A methionine at the start of a long helix was the most distinctive residue of the site: exposed, flexible and greasy, it lay between a hydrophobic strand and a stretch of helix carrying both charged and nonpolar side chains. It belonged to the target, a MarR family EPS-associated transcriptional regulator, and the binder was a 67-residue minibinder. All the structures here, and all the judgments of binding, were computed by structure prediction; none was measured.

Target sequence: MSRPGTGPSQEIHLQVLRTIEARPDVTQRQLAQELGVSLGKTNYCLRALIDRGWVKANNFKNSNNKAAYTYLLTPKGMEEKAKITMKFLRKKMAEYEQLRAEIEDLGREVKRTHGGEHMTDSRHE

Starting binder sequence: NNDEEEKKEPRIIKILVRISRLQNKQGIASLAGKNGEISDEEAEKIWLKLQEKKNKEYIELLEVIAE

Predicted starting complex, target first:
């Protein structure tokens, strides 16, 4: 049994929160497509966010007078989204810095190889 | 510097909450236009005004991160 607040579910929760925030009438099928996960996992994630009080489901009628649902972030949900966003921002910035260092290392290796070829052409003084 | 990092995080979270609130309002405005509660033209006007506010918040966010 997994413990609350740990593991990769925060990334999926962030993506769900972002999508419903921008498109409150998104269907679960559309959401699953954007997440790249099953419809069942999408439903589970959405229900978990509702159970936590981060998301609220509301009824409305669309232009065809058919009942539909919207999903809205609560004030608590907005705050928790911001905390998760900050956590992922810090992680992504660290990954970017590591990638930058790797590119710099490769650049130095290319210059050493290129400089070695040029050094065989230079004369000793 | 740990003190500078500690001060940045609460500022970033506040900006992110403001962006989230604006984005939620944009979604509501778009839905209201889609549902016929307001005209498409009125929904777009509201959405664009909120987008302008969001853009200012994003600029502030990037400035704080770059500090």
């Amino acid at each position: 049994m997994s413990r609350p607040g740990t593991g990769p579910s925060q990334e999926i929760h962030l993506q769900v929160l972002r999508t419903i925030e921008a498109r409150p009438d998104v269907t679960q099928r559309q959401l699953a497509q954007e997440l790249g996960v099953s419809l069942g996992k999408t439903n589970y994630c959405l229900r978990a966010l509702i159970d936590r009080g981060w998301v609220k489901a509301n009824n409305f009628k669309n232009s065809n007078n058919k009942a539909a649902y919207t999903y809205l972030l609560t004030p608590k949900g907005m705050e928790e989204k911001a905390k998760i966003t900050m956590k992922f921002l810090r992680k992504k910035m660290a990954e970017y810095e590591q990638l930058r260092a790797e590119i710099e290392d490769l650049g130095r290796e290319v210059k050493r190889t290129h400089g070695g070829e040029h050094m065989t052409d230079s004369r000793h003084e | 510097n740990n003190d500078e990092e500690e001060k940045k995080e609460p500022r970033i979270i506040k900006i992110l909450v403001r962006i989230s609130r604006l984005q939620n309002k944009q979604g509501i405005a778009s839905l209201a236009g889609k549902n016929g509660e307001i005209s498409d033209e009125e929904a777009e006007k509201i959405w664009l005004k909120l987008q302008e506010k969001k853009n200012k918040e994003y600029i502030e966010l990037l400035e704080v991160i770059a500090e």

The methionine is the target's Met78. In the starting model, the binder's first helix ran across it, with the binder's Ser20, Arg21 and Asn24 against Met78, its Glu9 and Ile12 against the target's Met86, and its Leu16 against Ala82 and Thr85. Farther along, Ile28 met Leu72, Leu31 lay against Asp25 and Phe60, and Lys34 formed a salt bridge with Asp25. The second helix contributed mainly Ile65, which rested on Leu89.

The first mutation was glutamine 23 to glycine, on the binder's first helix. The mutant is predicted to bind far better than the parent sequence, and it became the new parent. Gln23 had hydrogen-bonded to the target's Glu21 and lain against it, whereas Gly23 only grazed that residue. Leu31 also lost its contact with Phe60. The contacts therefore do not explain the predicted gain.

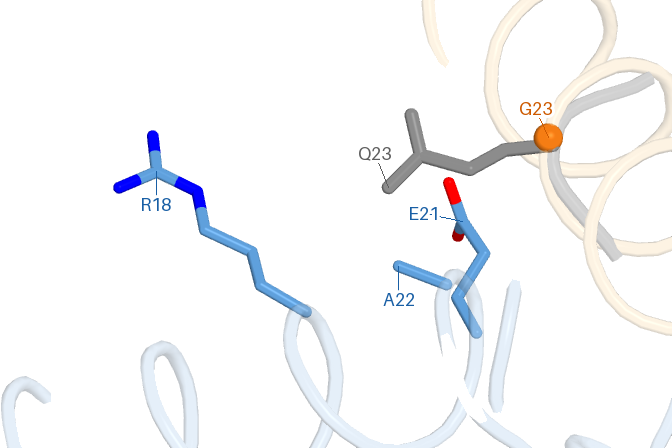
Glutamine 23 to glycine, with the old side chain in gray, the new one in orange, and the target's Arg18, Glu21 and Ala22 in blue. Dashes in these pictures mark polar contacts in a single prediction; some don't hold up in repeat predictions, and the text doesn't count them.

The next mutant combined glutamate 4 to lysine, glutamate 5 to glutamine and glycine 27 to alanine, all in the first helix. It is expected to be a far weaker binder, so the parent sequence was kept. Residues 4 and 5 had no steady target contact beforehand, while Gly27 sat close to the target's Glu21, Ala22 and Pro24. The prediction did not settle on a reliable placement for the mutant, so its new contacts cannot be read, nor can the loss be assigned to one mutation.

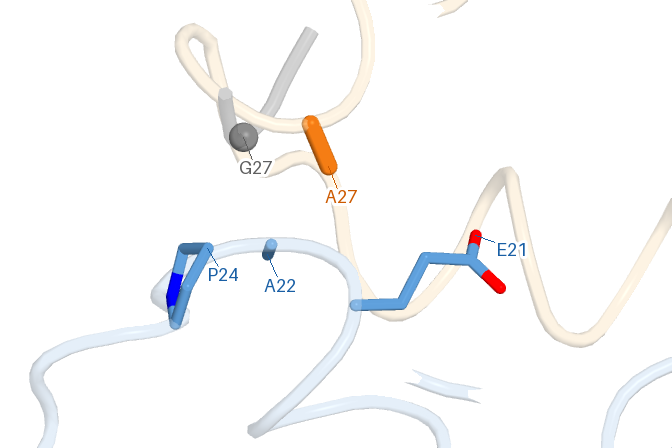
Glycine 27 to alanine, with the variant laid onto the earlier design's pose near the target's Glu21, Ala22 and Pro24.

Three first-helix mutations followed together: glutamate 5 to glutamine, glycine 23 back to glutamine, and asparagine 24 to glutamine. In silico, this mutant outperforms its parent, and it was carried forward as the new parent sequence. Gln23 regained its hydrogen bond to Glu21, and Gln5 came near Met86 and Met93. Asn24 had touched only Met78; Gln24 reached Leu72 and Leu73 as well, and its side chain hydrogen-bonded to the backbone of Leu73. The longer amide probably suited this mixed surface, though the trial did not separate the three contributions.

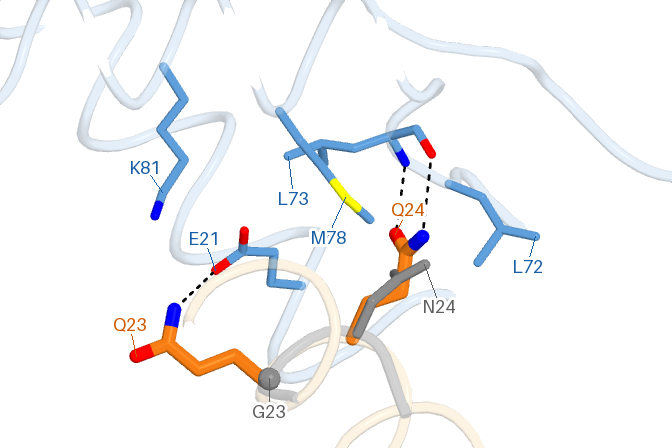
Asparagine 24 to glutamine and glycine 23 to glutamine, beside the target's Glu21, Leu72, Leu73, Met78 and Lys81.

Arginine 21 to methionine, glycine 27 to arginine and asparagine 35 to leucine were then tried together, the last near the end of the first helix. The combination is predicted to diminish binding greatly, and the parent sequence stood. Several contacts were in fact gained: Arg27 lay against Ala22 and Pro24 and hydrogen-bonded to the backbone of Ala22, while Leu35 covered Phe60 and Asn62. Met21 stayed on Met78. Elsewhere, however, Ser20 lost a hydrogen bond to Lys81 and Gln24 lost Leu73. The added bulk may have disturbed the established fit, but no single mutation can be blamed.

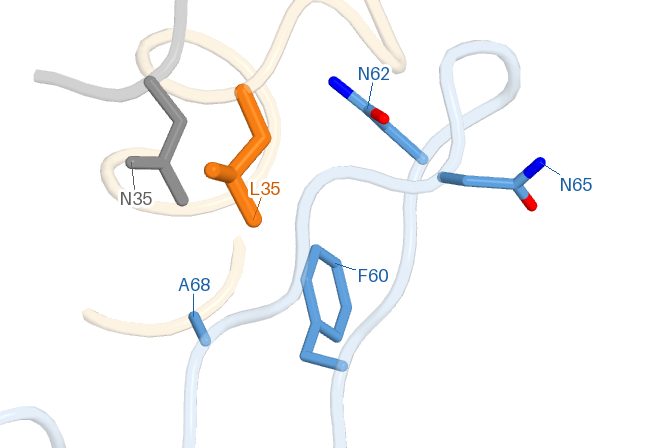
Asparagine 35 to leucine, with the target's Phe60, Asn62, Asn65 and Ala68.

Glycine 27 to tyrosine was tested alone, at the point where the first helix passes the target's Pro24. The mutant is expected to be a weaker binder than the parent sequence, which was retained. Tyr27 gained a firm contact with Pro24, but the hydrogen bonds from Ser20 to Lys81 and from Gln23 to Glu21 disappeared, as did Gln24's contact with Leu73. A large aromatic side chain was probably too bulky to fit here without displacing its neighbors.

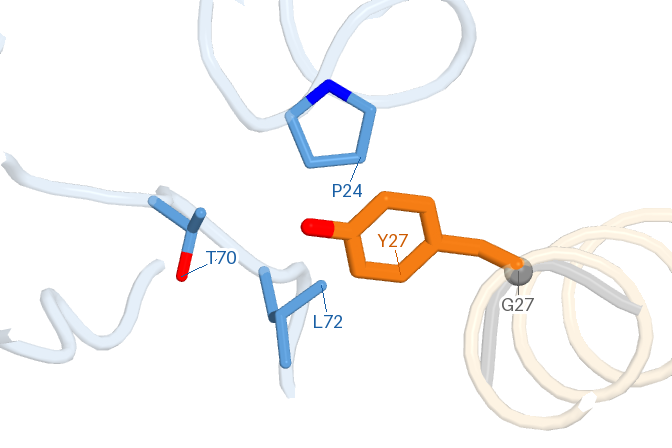
Glycine 27 to tyrosine, with the old binder laid onto the new pose near the target's Pro24, Thr70 and Leu72.

At the same position, glycine 27 to leucine was also tried alone. This mutant underperforms by a wide margin in silico, and the parent sequence was unchanged. Leu27 did rest on Pro24, yet Val17 and Arg21 both lost Met78, and Ser20 lost its hydrogen bond to Lys81. Size again seems the likely problem, since a nonpolar side chain beside proline would otherwise be compatible.

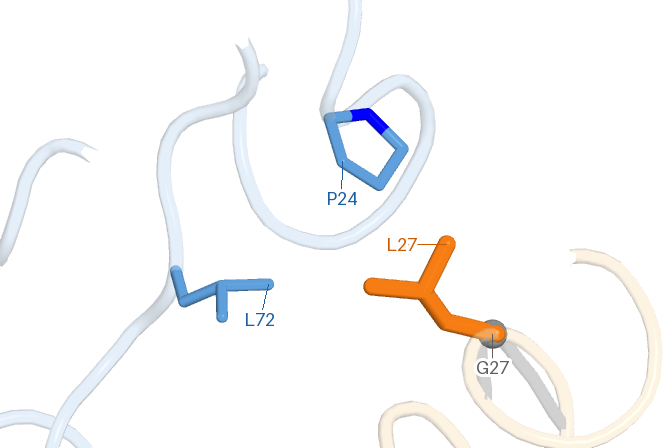
Glycine 27 to leucine, with the old binder laid onto the new pose near the target's Pro24 and Leu72.

Arginine 21 to alanine changed a first-helix residue facing Met78. The mutant is predicted to bind about as well as the parent sequence, which was kept. Both Arg21 and the much smaller Ala21 lay against Met78, and no charged partner was seen for the arginine. Its positive charge was therefore probably of little use to the interface.

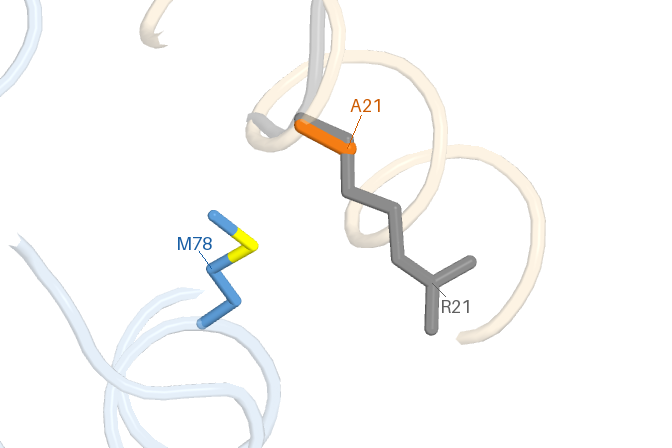
Arginine 21 to alanine, facing the target's Met78.

Alanine 32 to lysine placed a charge late in the first helix. No real change in binding is predicted, and the mutant did not replace its parent. Neither Ala32 nor Lys32 had a steady target contact, which fits the flat result.

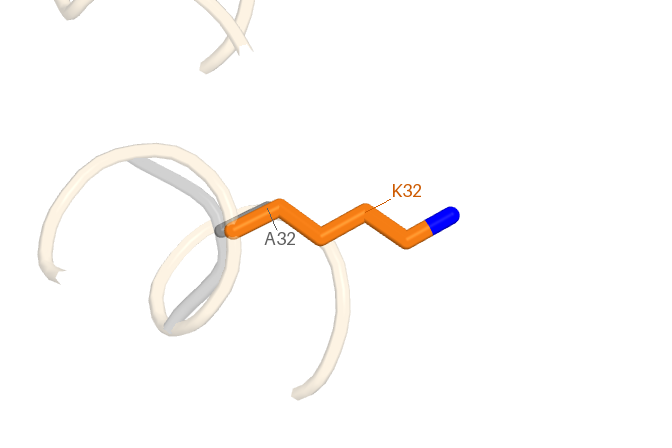
Alanine 32 to lysine, with no target residue close enough to be drawn.

In the second helix, glutamate 44 to alanine removed a charge. The mutant is expected to match the parent sequence, which stayed in place. Residue 44 had no steady contact with the target before or after, so losing its charge probably mattered little to the interface.

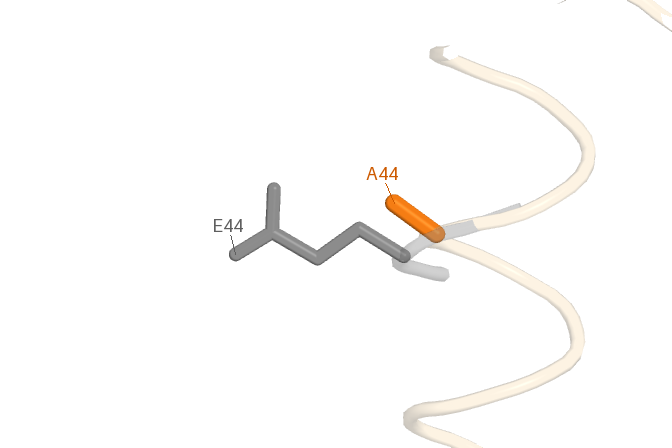
Glutamate 44 to alanine, with no target residue close enough to be drawn.

The next mutant joined glutamate 37 to valine, in the loop between the helices, with leucine 48 to asparagine and tyrosine 58 to glutamine in the second helix. Taken together, these are predicted to leave binding roughly where it was, and the parent sequence was retained. Val37 gained a contact with Phe60, and the backbone of Asn35 hydrogen-bonded to Ser63. Residues 48 and 58 had no steady target contact in either model. The new contacts at this edge brought no predicted advantage for the set as a whole.

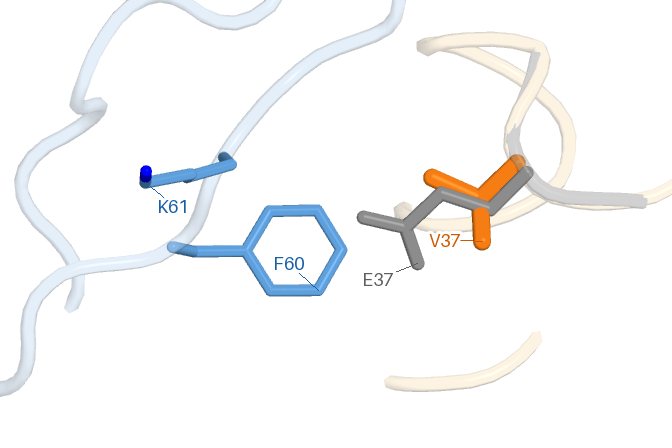
Glutamate 37 to valine, near the target's Phe60 and Lys61.

Isoleucine 12 to valine, leucine 16 to valine and leucine 31 to isoleucine altered three nonpolar contact residues of the first helix. The mutant is predicted to bind far worse, so the parent sequence remained. Val12 kept Met86, but Val16 held only Ala82, having lost Thr85. Ile31 kept Asp25 and Phe60 and added Pro24, while Ile65 lost Leu89. The smaller valines may have filled the interface less well, though the three changes were not separated.

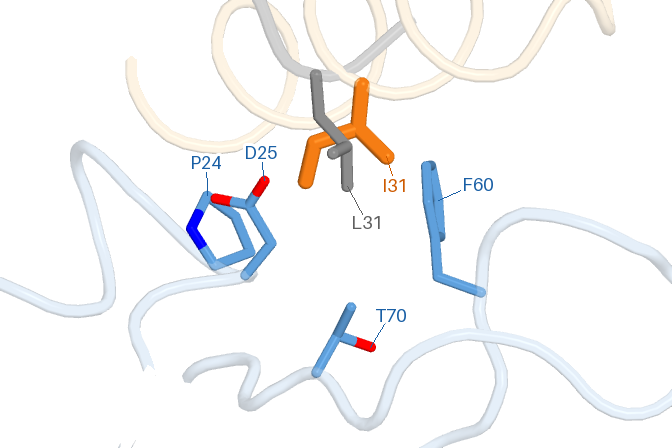
Leucine 31 to isoleucine, beside the target's Pro24, Asp25, Phe60 and Thr70.

Another first-helix set comprised glutamine 5 to asparagine, glutamine 24 to glutamate and leucine 31 to valine. In silico it falls far short of the parent sequence, which was kept. Glu24 still touched Leu72 and Met78 and kept the hydrogen bond to Leu73's backbone, but otherwise no longer lay against Leu73. Val31 kept Asp25 but exchanged Phe60 for Pro24 and Tyr69. A negative charge among nonpolar residues is a plausible cost at position 24, but the smaller residue at 31 could also have contributed.

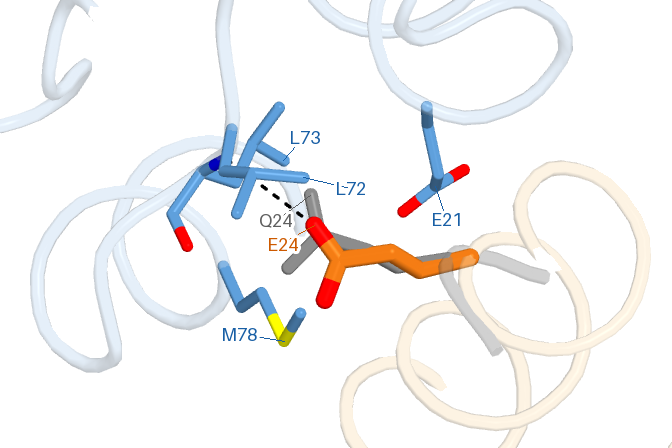
Glutamine 24 to glutamate, with the target's Glu21, Leu72, Leu73 and Met78.

Glutamine 23 to glycine was then repeated, now with Gln5 and Gln24 in the parent sequence. This time the mutant is expected to bind about equally well, and it was not carried forward. Gly23 again gave up the hydrogen bond to Glu21 and most of the contact with it. That bond therefore appears dispensable here, and the value of glycine seems to depend on the surrounding sequence.

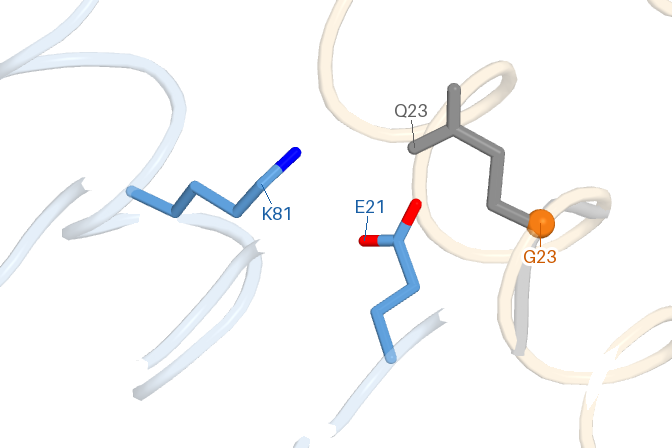
Glutamine 23 to glycine in the later parent sequence, near the target's Glu21 and Lys81.

Glutamine 24 to asparagine, made alone, shortened the side chain while keeping its amide. The mutant is predicted to bind far worse than the parent sequence, which stood. Asn24 kept Met78 but lost Leu72, Leu73 and the hydrogen bond to Leu73's backbone. The shorter side chain probably could not span the same surface, even with its polarity preserved.

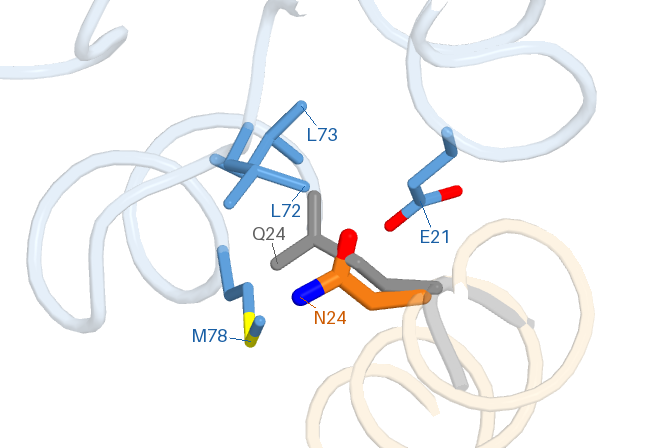
Glutamine 24 to asparagine, with the target's Glu21, Leu72, Leu73 and Met78.

Glutamine 24 to tryptophan, leucine 31 to lysine and asparagine 35 to leucine were combined next. This mutant is expected to be a far weaker binder, and the parent sequence was retained. Trp24 touched Met78 but lost both leucines and the hydrogen bond; Lys31 left Asp25 and Phe60 and only brushed Thr70. Val17 and Ile28 also lost contacts. Bulk at 24 and charge at 31 both look unfavorable, but their effects cannot be divided.

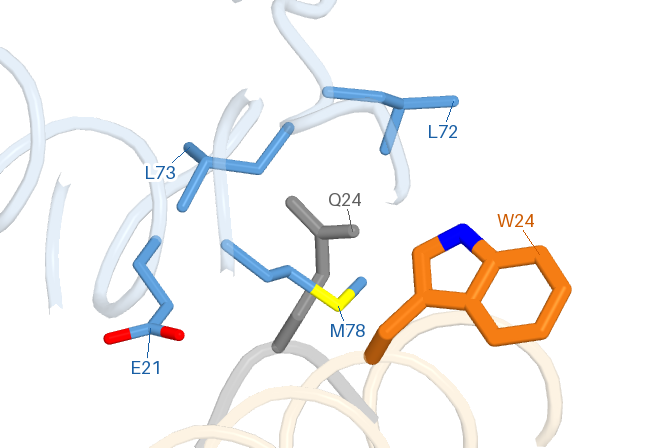
Glutamine 24 to tryptophan, with the target's Glu21, Leu72, Leu73 and Met78.

Glutamate 9 to aspartate, isoleucine 28 to arginine and leucine 31 to threonine followed as one set. Together they are predicted to diminish binding, and the parent sequence was kept. Asp9 preserved both the contact with Met86 and the salt bridge to Arg90, and Arg28 still met Leu72. Thr31 kept Asp25 but lost Phe60, perhaps because it is smaller and more polar than leucine. That loss is suggestive, not proof that residue 31 was responsible.

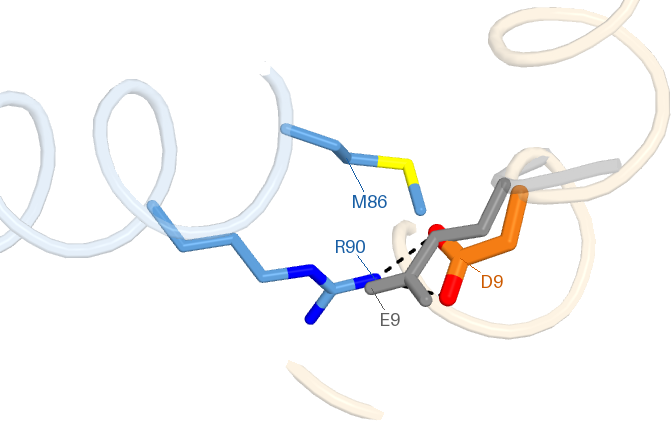
Glutamate 9 to aspartate, beside the target's Met86 and Arg90.

Isoleucine 12 to lysine, arginine 21 to serine and lysine 34 to arginine were also tested together along the first helix. The mutant is predicted to perform much like the parent sequence, and did not replace it. Lys12 remained against Met86 and Ser21 against Met78, while Arg34 preserved the salt bridge with Asp25, as its matching positive charge would allow. Leu16 gained Met86, but Ile65 lost Leu89.

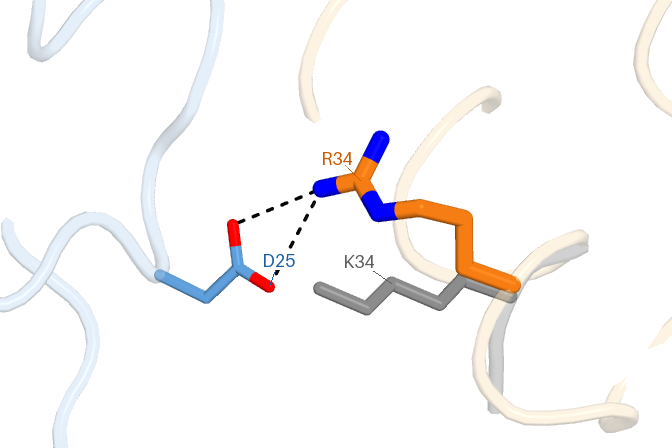
Lysine 34 to arginine, facing the target's Asp25.

The best design overall was thus the parent sequence carrying glutamine at positions 5, 23 and 24. It differed from the starting binder only by glutamate 5 to glutamine and asparagine 24 to glutamine, and is predicted to bind far better than that start.

Final binder sequence: NNDEQEKKEPRIIKILVRISRLQQKQGIASLAGKNGEISDEEAEKIWLKLQEKKNKEYIELLEVIAE

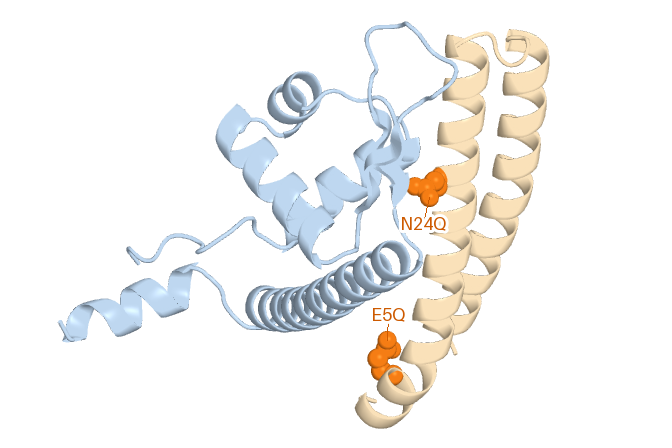
The whole final complex, with the target in pale blue, the binder in pale orange, and the side chains that differ from the start as orange spheres.

For this target, the predictions most clearly favored glutamine at binder position 24, long enough to touch Leu72, Leu73 and Met78 and to hydrogen-bond to Leu73's backbone. Asparagine there was predicted to be much worse on its own; glutamate and tryptophan appeared only in losing sets. Position 27 favored glycine: tyrosine and leucine each lowered predicted binding alone, and the sets containing alanine or arginine also lost. Leucine at 31 is the cautious choice beside Asp25 and Phe60, since every set replacing it fared worse, though none isolated it. Leucine at 16 is likewise worth keeping against Ala82 and Thr85, on the weaker evidence of one combined trial. A positive charge at 34 suits Asp25, with lysine and arginine both apparently compatible. Position 21 tolerated alanine, and position 23 accepted glutamine or glycine in the final setting. Position 12 touched Met86 but was not strictly nonpolar, since lysine was tolerated within a neutral set. Above all, the predictions advise against adding bulk at 27 or shortening 24, and against counting a new contact as a gain when it costs established ones.